Changing a minibinder against a hemerythrin-like protein

A tryptophan stands out in this binding site, in a target helix beside a proline, with leucines, a tyrosine and several charged side chains nearby. The target is a hemerythrin-like domain-containing protein from Alphaproteobacteria, possibly just one domain of it. All structures and binding effects here come from computation, not measurement.

Target sequence: MPCIILLLQTQHSRLFEAAQTLTHAAGAGSETWPGDLYAFRHLLIRHDRMERDVFQRLDVSTDDGLSRVFDDVLASQPGLDASAVAAAARRMSRIIEVHADAQETDLFPDLIESYRDSLRHQLGDHYARIPADQIELGEPAGA

Starting 90-residue minibinder: MFEEALELVKEAKELIEKKIEGKDQENFLGYLFLFFIIFKHEYENSESFDEKEAKDYLDFLKELIKALEEGESDEKINKIMKDYFKKITQ

Modelled complex:
């Protein structure tokens, strides 16, 4: 099993690819774009939960997750049609790149220096087995 | 109104997960999520709120749930989704 750092890096690549897939499918009006939307959001939620759990174990602070950012970006689009979904996904591609670059150039090297390889692989084994998460619908404020 | 919509969306989600498989399941969940985000945004923004459109959303959810409970074909469910999407994007 890969170490936890490599697992998170792999998720960043998968998120970028899923954002690009959604951008192209929604932009073209493909019959699959609603499923690509679902798949992309699911990957964002899974990444956010794993990252939050791992960072809590490693005593690293966390920020708002990418799935919340995506929901906000999507809600801010005029019209909310397939073209708006494509635009939101394109913007998310750039947001994911910034997120990944910040972690992979600064945070992850520090974690590699701070934690033994055996621990990082033990965490990787643990989190690689996290089951598929429920789809979160986003609750209203004050609920 | 929002609480009723949220309860119906959760019910529809559970039915789709139990009764629909493969790519159609993903497409139907994608539509369900998008429509909920649109409704939530309109509910939270008083300038965008329209009670008739909110009622249309609730009626859509009830129609979807009934079709899912009755075991209608994936093609019929997809038509319900596409028809509502066209209605709200006109």
């Amino acid at each position: 099993m890969p170490c936890i750092i490599l697992l998170l890096q792999t998720q960043h690549s998968r998120l970028f690819e899923a954002a690009q897939t959604l951008t192209h499918a929604a932009g073209a009006g493909s019959e699959t774009w609603p499923g690509d939307l679902y798949a992309f959001r699911h990957l964002l939620i899974r990444h956010d939960r794993m990252e939050r759990d791992v960072f809590q174990r490693l005593d690293v602070s966390t920020d708002d997750g990418l799935s919340r950012v995506f929901d906000d970006v999507l809600a801010s689009q005029p019209g909310l049609d397939a073209s708006a979904v494509a635009a939101a996904a394109r913007r998310m591609s750039r947001i994911i790149e910034v997120h990944a670059d910040a972690q992979e150039t600064d945070l992850f090297p520090d974690l590699i220096e701070s934690y033994r390889d055996s621990l990082r692989h033990q965490l990787g084994d643990h989190y690689a087995r996290i089951p598929a998460d429920q789809i979160e619908l986003g609750e209203p404020a004050g609920a | 109104m929002f609480e009723e919509a949220l309860e119906l969306v959760k019910e529809a989600k559970e039915l789709i997960e139990k009764k629909i498989e493969g790519k159609d399941q993903e497409n139907f969940l994608g539509y369900l999520f998008l429509f909920f985000i649109i409704f939530k945004h309109e509910y939270e923004n008083s300038e965008s709120f329209d009670e008739k459109e909110a009622k249309d959303y609730l009626d859509f959810l009830k129609e979807l749930i009934k079709a899912l409970e009755e075991g209608e074909s994936d093609e019929k469910i997809n038509k319900i989704m596409k028809d509502y999407f066209k209605k709200i994007t006109q």

The binder meets the target mainly through helix 2, flanked by helices 1 and 4. Each mutant is made from, and compared with, the best design so far, called the incumbent.

Is Lys10→Asp/Glu44→Tyr positive, negative or null for affinity?

Result: Null, by prediction. Position 10 in helix 1 loses its salt bridge to target Glu139, apparently at little cost. Position 44 in helix 2 makes no lasting contact with either side chain. The starting design remains the incumbent.

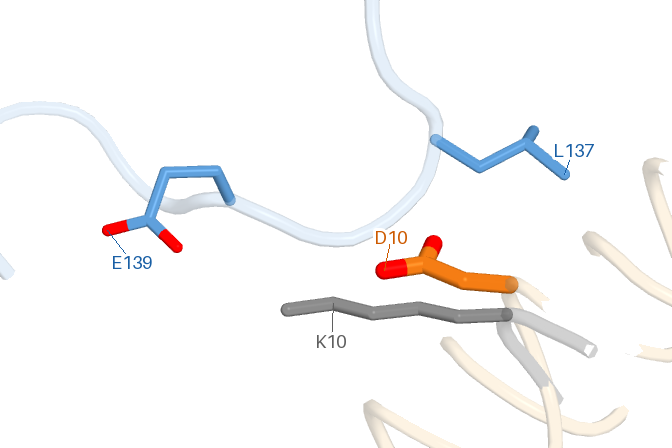
Lys10→Asp near target Leu137 and Glu139, with the old side chain gray, the new one orange and target residues blue. In every panel, a dashed line is a polar contact in that particular model; the text follows the consensus of the predictions, so the two can differ.

Gly30→Tyr: good idea or bad idea for binding?

Result: Bad idea; predicted binding drops sharply. Gly30 in helix 2 grazes target Pro34, Leu37 and Tyr38, probably leaving no room for a ring. The mutant cannot be placed reliably on the target.

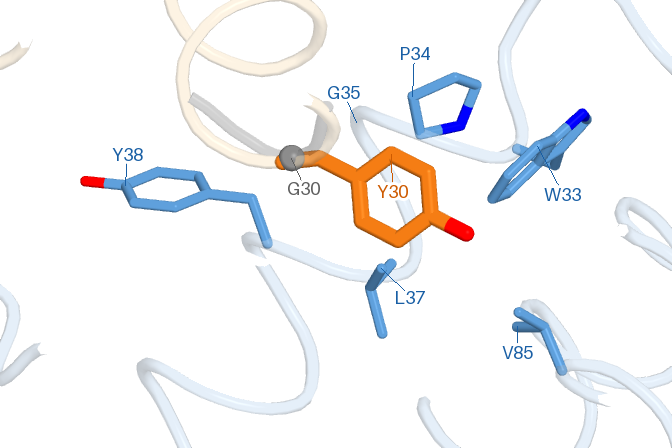
Gly30→Tyr, laid onto the incumbent's pose, near target Pro34, Leu37 and Tyr38.

Does Gly30→Asp/Lys82→Arg weaken or strengthen the association?

Result: It weakens it greatly in the model, and no convincing complex forms. Aspartate may force bulk and charge into the narrow space at position 30. However, Lys82 in helix 4, which pairs with target Glu31, changes too, so neither takes sole blame.

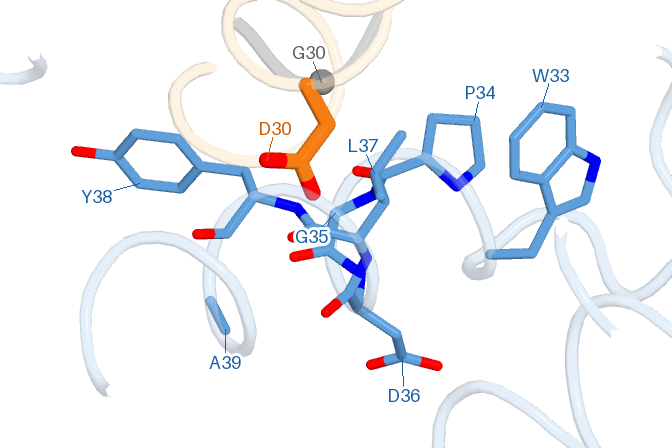
Gly30→Asp, overlaid on the incumbent's pose, near target Pro34, Leu37 and Tyr38.

What does Phe36→Arg/Phe85→Trp do to binding?

Result: It weakens predicted binding. In helix 4, Trp85 keeps the contacts with target Trp33 and Asp81 and adds Leu80, but binder Thr89 loses target Asp81. Position 36 in helix 2 only skims the target before and after. The contacts do not single out a cause.

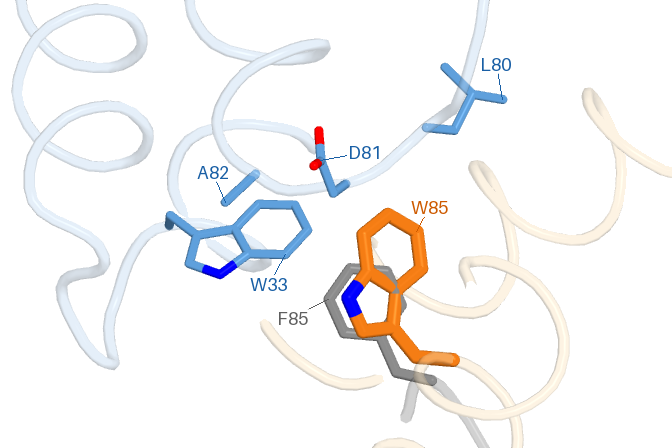
Phe85→Trp beside target Trp33, Leu80 and Asp81.

Does the binder bind better with Lys10→Ile?

Result: No, computed binding is about the same. The salt bridge to target Glu139 again disappears with nothing in its place. Exposed charge pairs often contribute little because water competes for them, which may apply here.

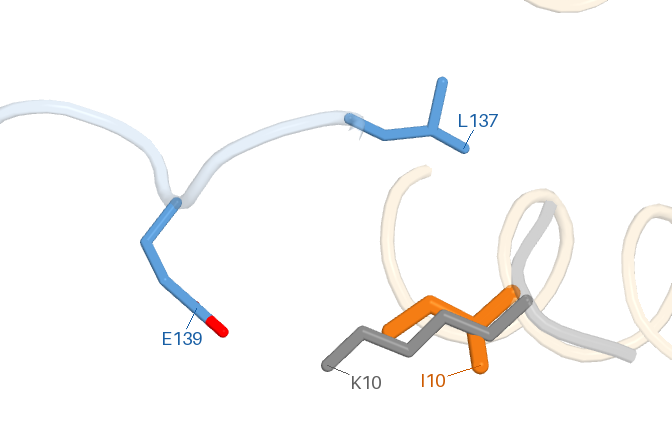
Lys10→Ile near target Leu137 and Glu139.

Would Lys13→Glu/Tyr31→Arg compromise the binder's hold?

Result: Yes, severely, the prediction says. In the incumbent, Lys13 in helix 1 lies against target Ile135 and Leu137, and Tyr31 in helix 2 covers target Pro34. The mutant has no dependable bound arrangement. Losing the ring against proline could be responsible, as could the charge reversal.

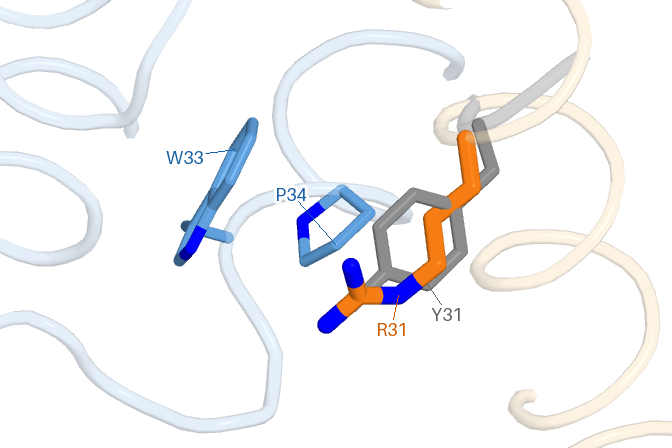
Tyr31→Arg beside target Trp33 and Pro34.

How does Lys23→Gln/Ile37→Pro rate for affinity: positive, negative or null?

Result: Strongly negative, as modelled, with no trustworthy complex. Both sit in helix 2, where Lys23 pairs with target Asp36 and Ile37 rests on target Asp71 and Ala75. Proline plausibly distorts this helix, though its effect is not isolated.

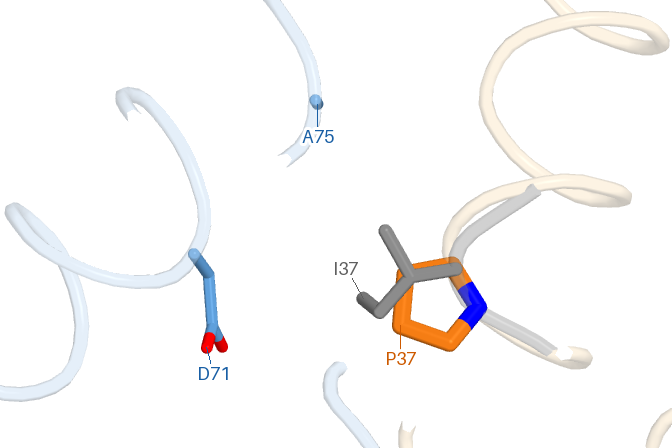
Ile37→Pro, laid onto the incumbent's pose, near target Asp71 and Ala75.

Is Leu6→Gln a good or bad idea for binding?

Result: Neither, really; predicted binding holds steady. Leu6 in helix 1 brushes target Glu139, and glutamine brushes both that residue and Gly138. Such light contact seems to count for little. The starting design is still the incumbent.

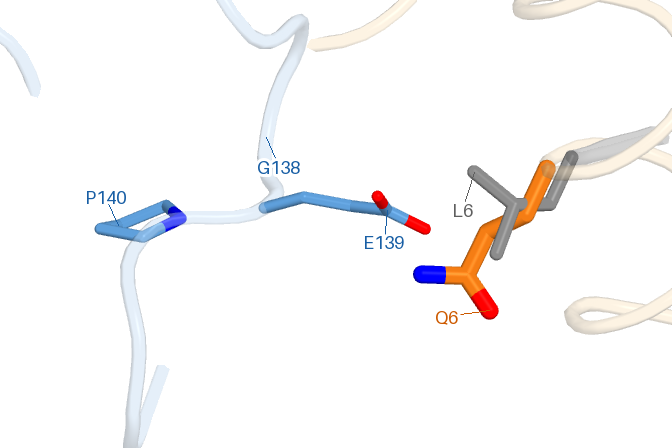
Leu6→Gln near target Gly138, Glu139 and Pro140.

Does Lys13→Tyr/Glu26→Lys weaken or strengthen the association?

Result: It strengthens it in the model, and this mutant becomes the incumbent. Tyr13 stays against target Ile135 and adds a hydrogen bond to its backbone. Lys26 in helix 2 leans on target Tyr38 as glutamate did, while binder Lys23 loses its salt bridge to target Asp36. Either change could supply the gain.

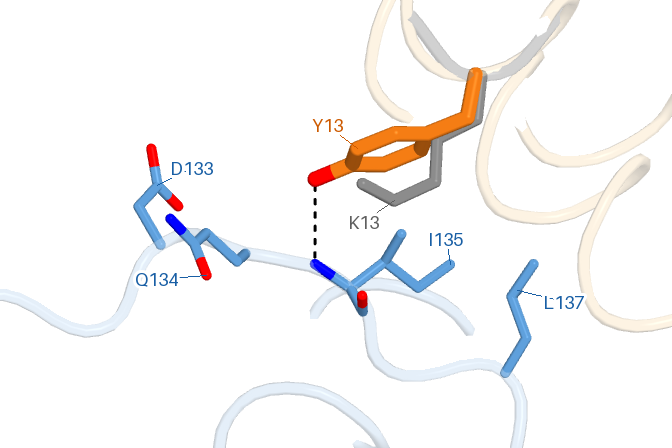
Lys13→Tyr near target Ile135 and Leu137.

What does Phe33→Tyr do to binding?

Result: It strengthens predicted binding and is carried forward. This helix 2 ring keeps its contacts with target Leu37, Arg41 and Asp71 and also meets Phe70 and Leu74. Tyr33 now hydrogen-bonds to target Arg41 and Asp71. A hydroxyl can both donate and accept, which probably suits this partly greasy, partly charged pocket.

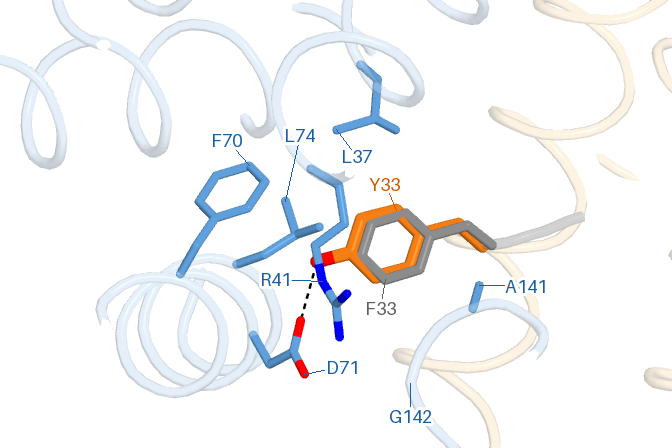
Phe33→Tyr among target Leu37, Arg41, Phe70, Asp71 and Leu74.

Is binding better with Phe36→Val?

Result: No, it is predicted to be about the same, so Phe36 stays. Its ring rests on target Gly142 in the incumbent, whereas valine just reaches target Pro140. A large side chain seems unnecessary here.

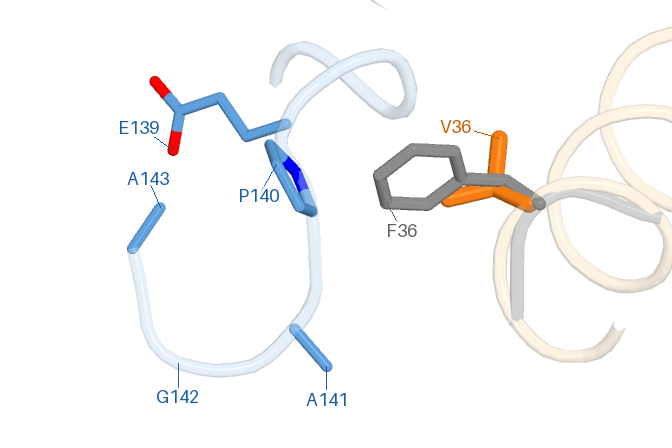
Phe36→Val near target Pro140, Ala141 and Gly142.

Would Leu34→Gln/Ile37→Thr compromise the hold on the target?

Result: Yes, a large loss is expected. Leu34 in helix 2 nestles against target Trp33, Leu74 and Val85; glutamine trades that for a hydrogen bond to the backbone of target Leu80. Thr37 only skims target Asp71 and Ala75, where isoleucine sat firmly. The polar pair probably gives up too much nonpolar packing.

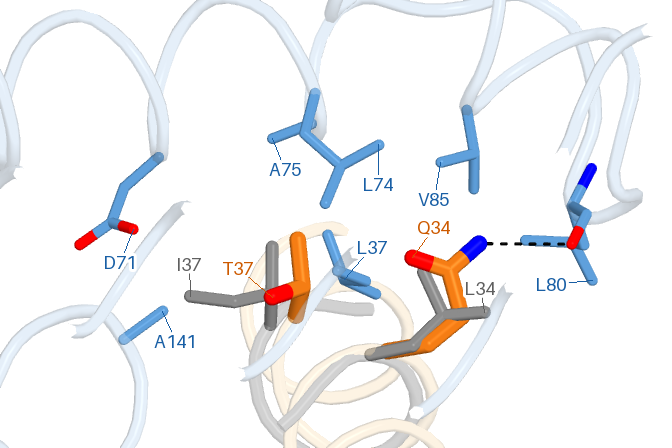
Leu34→Gln/Ile37→Thr near target Asp71, Leu74, Ala75, Leu80 and Val85.

Is Tyr33→Leu/Ile37→Phe positive, negative or null for affinity?

Result: Negative, by prediction. Leu33 keeps only a contact with target Arg41 and loses tyrosine's hydrogen bonds. Phe37 reaches further than isoleucine, to target Leu74 and Leu80, but apparently cannot compensate and may carry its own cost.

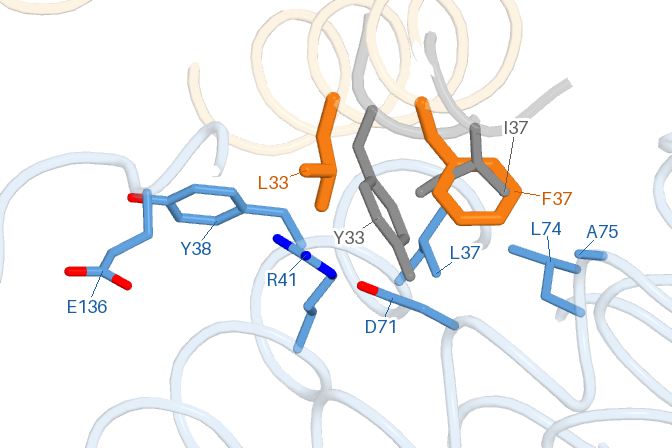
Tyr33→Leu/Ile37→Phe near target Leu37, Arg41, Asp71 and Leu74.

Gly30→Ser: good idea or bad idea?

Result: Bad idea; computed binding falls steeply, with no reliable placement on the target. Even this small side chain seems too much opposite target Pro34, Leu37 and Tyr38. Crowding would fit the tyrosine and aspartate mutants as well.

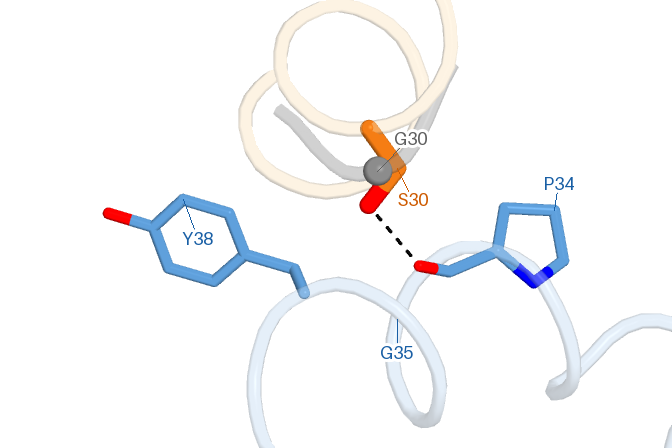
Gly30→Ser near target Pro34, Gly35 and Tyr38.

Does Lys10→Ile/Tyr13→Asn weaken or strengthen the association?

Result: Neither, in the model, so the incumbent stands. There, Tyr13 now hydrogen-bonds to target Tyr38 and lies against it and Pro140. Asn13 merely grazes that proline, as position 10 does before and after. The tyrosine's contacts therefore look dispensable.

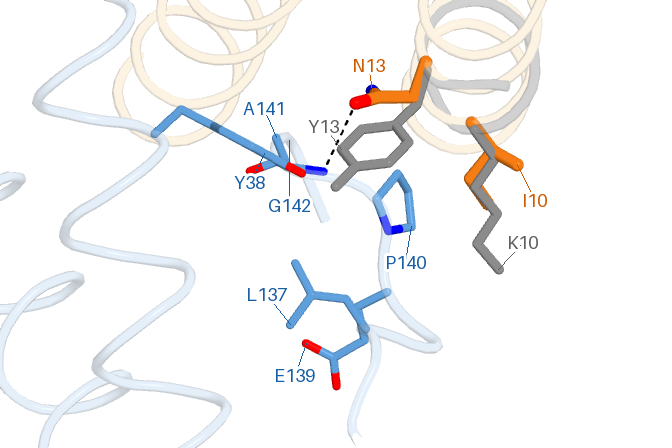
Lys10→Ile/Tyr13→Asn near target Tyr38, Leu137 and Pro140.

What does Tyr13→Ile/Thr89→Ser do to binding?

Result: It strengthens predicted binding, giving a new incumbent. Ile13 leaves target Tyr38 and Pro140 for Leu137, a natural nonpolar partner that binder Phe36 also meets. In helix 4, Ser89 replaces threonine's glancing contacts with a hydrogen bond to the backbone of target Leu80. The two contributions cannot be separated.

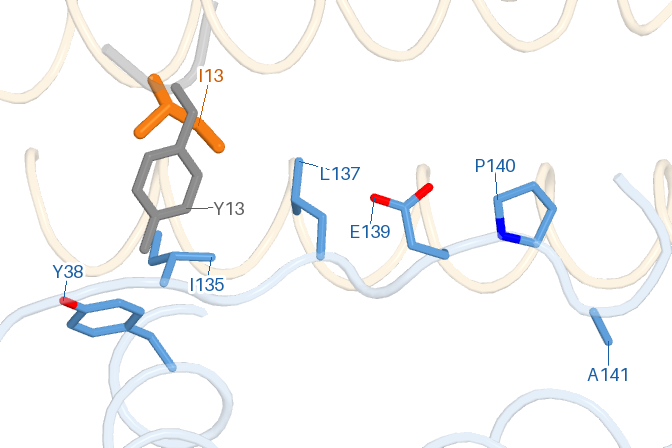
Tyr13→Ile near target Tyr38, Leu137 and Pro140.

Does the binder bind better with Tyr31→Ile/Ile37→Phe?

Result: No, far worse by prediction, with no credible complex. The incumbent's Tyr31 lies on target Trp33 and Pro34, and its Ile37 on target Asp71. Losing the flat ring may matter, as with arginine at 31, but Phe37 also appears in another weakened mutant.

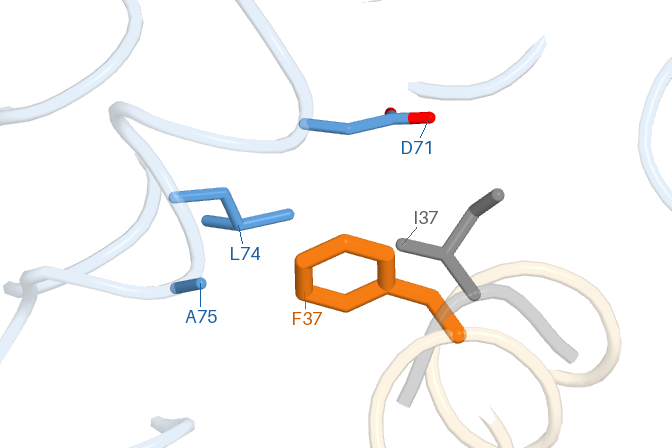
Ile37→Phe near target Asp71, Leu74 and Ala75.

The best design overall carries Lys13→Ile/Glu26→Lys/Phe33→Tyr/Thr89→Ser relative to the start. It is predicted to bind far better, with a confidently modelled interface.

Final sequence: MFEEALELVKEAIELIEKKIEGKDQKNFLGYLYLFFIIFKHEYENSESFDEKEAKDYLDFLKELIKALEEGESDEKINKIMKDYFKKISQ

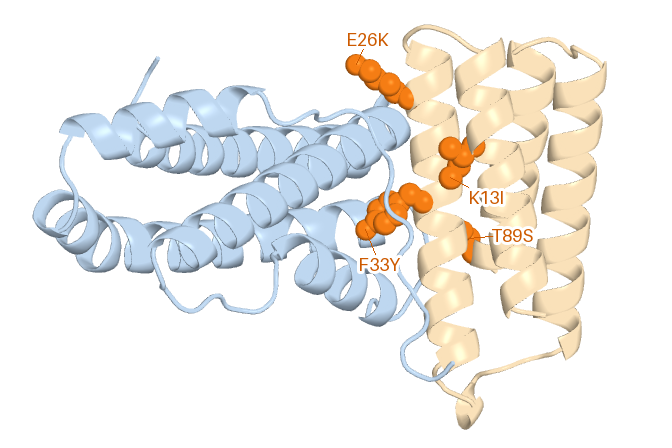
The final complex, with the target pale blue, the binder pale orange and side chains that differ from the start as orange spheres.

The predictions favor a binder whose helix 2 lies very close to the target, with glycine at 30 and tyrosine at 33 bonding to target Arg41 and Asp71. Single changes support both preferences. Paired changes suggest keeping an aromatic ring at 31 over target Trp33 and Pro34, leucine at 34 against target Trp33, Leu74 and Val85, and isoleucine at 37.

Around that core, the favored design sets Ile13 against target Leu137, Lys26 against target Tyr38, and Phe85 and Ser89 against target Leu80, though none is tested alone. Binder positions 6, 10 and 36 each tolerate a substitution, and the salt bridge to target Glu139 appears optional. The predictions argue against a side chain at 30 and, less certainly, against losing the rings at 31 or 33, making 34 and 37 polar, or placing proline or phenylalanine at 37.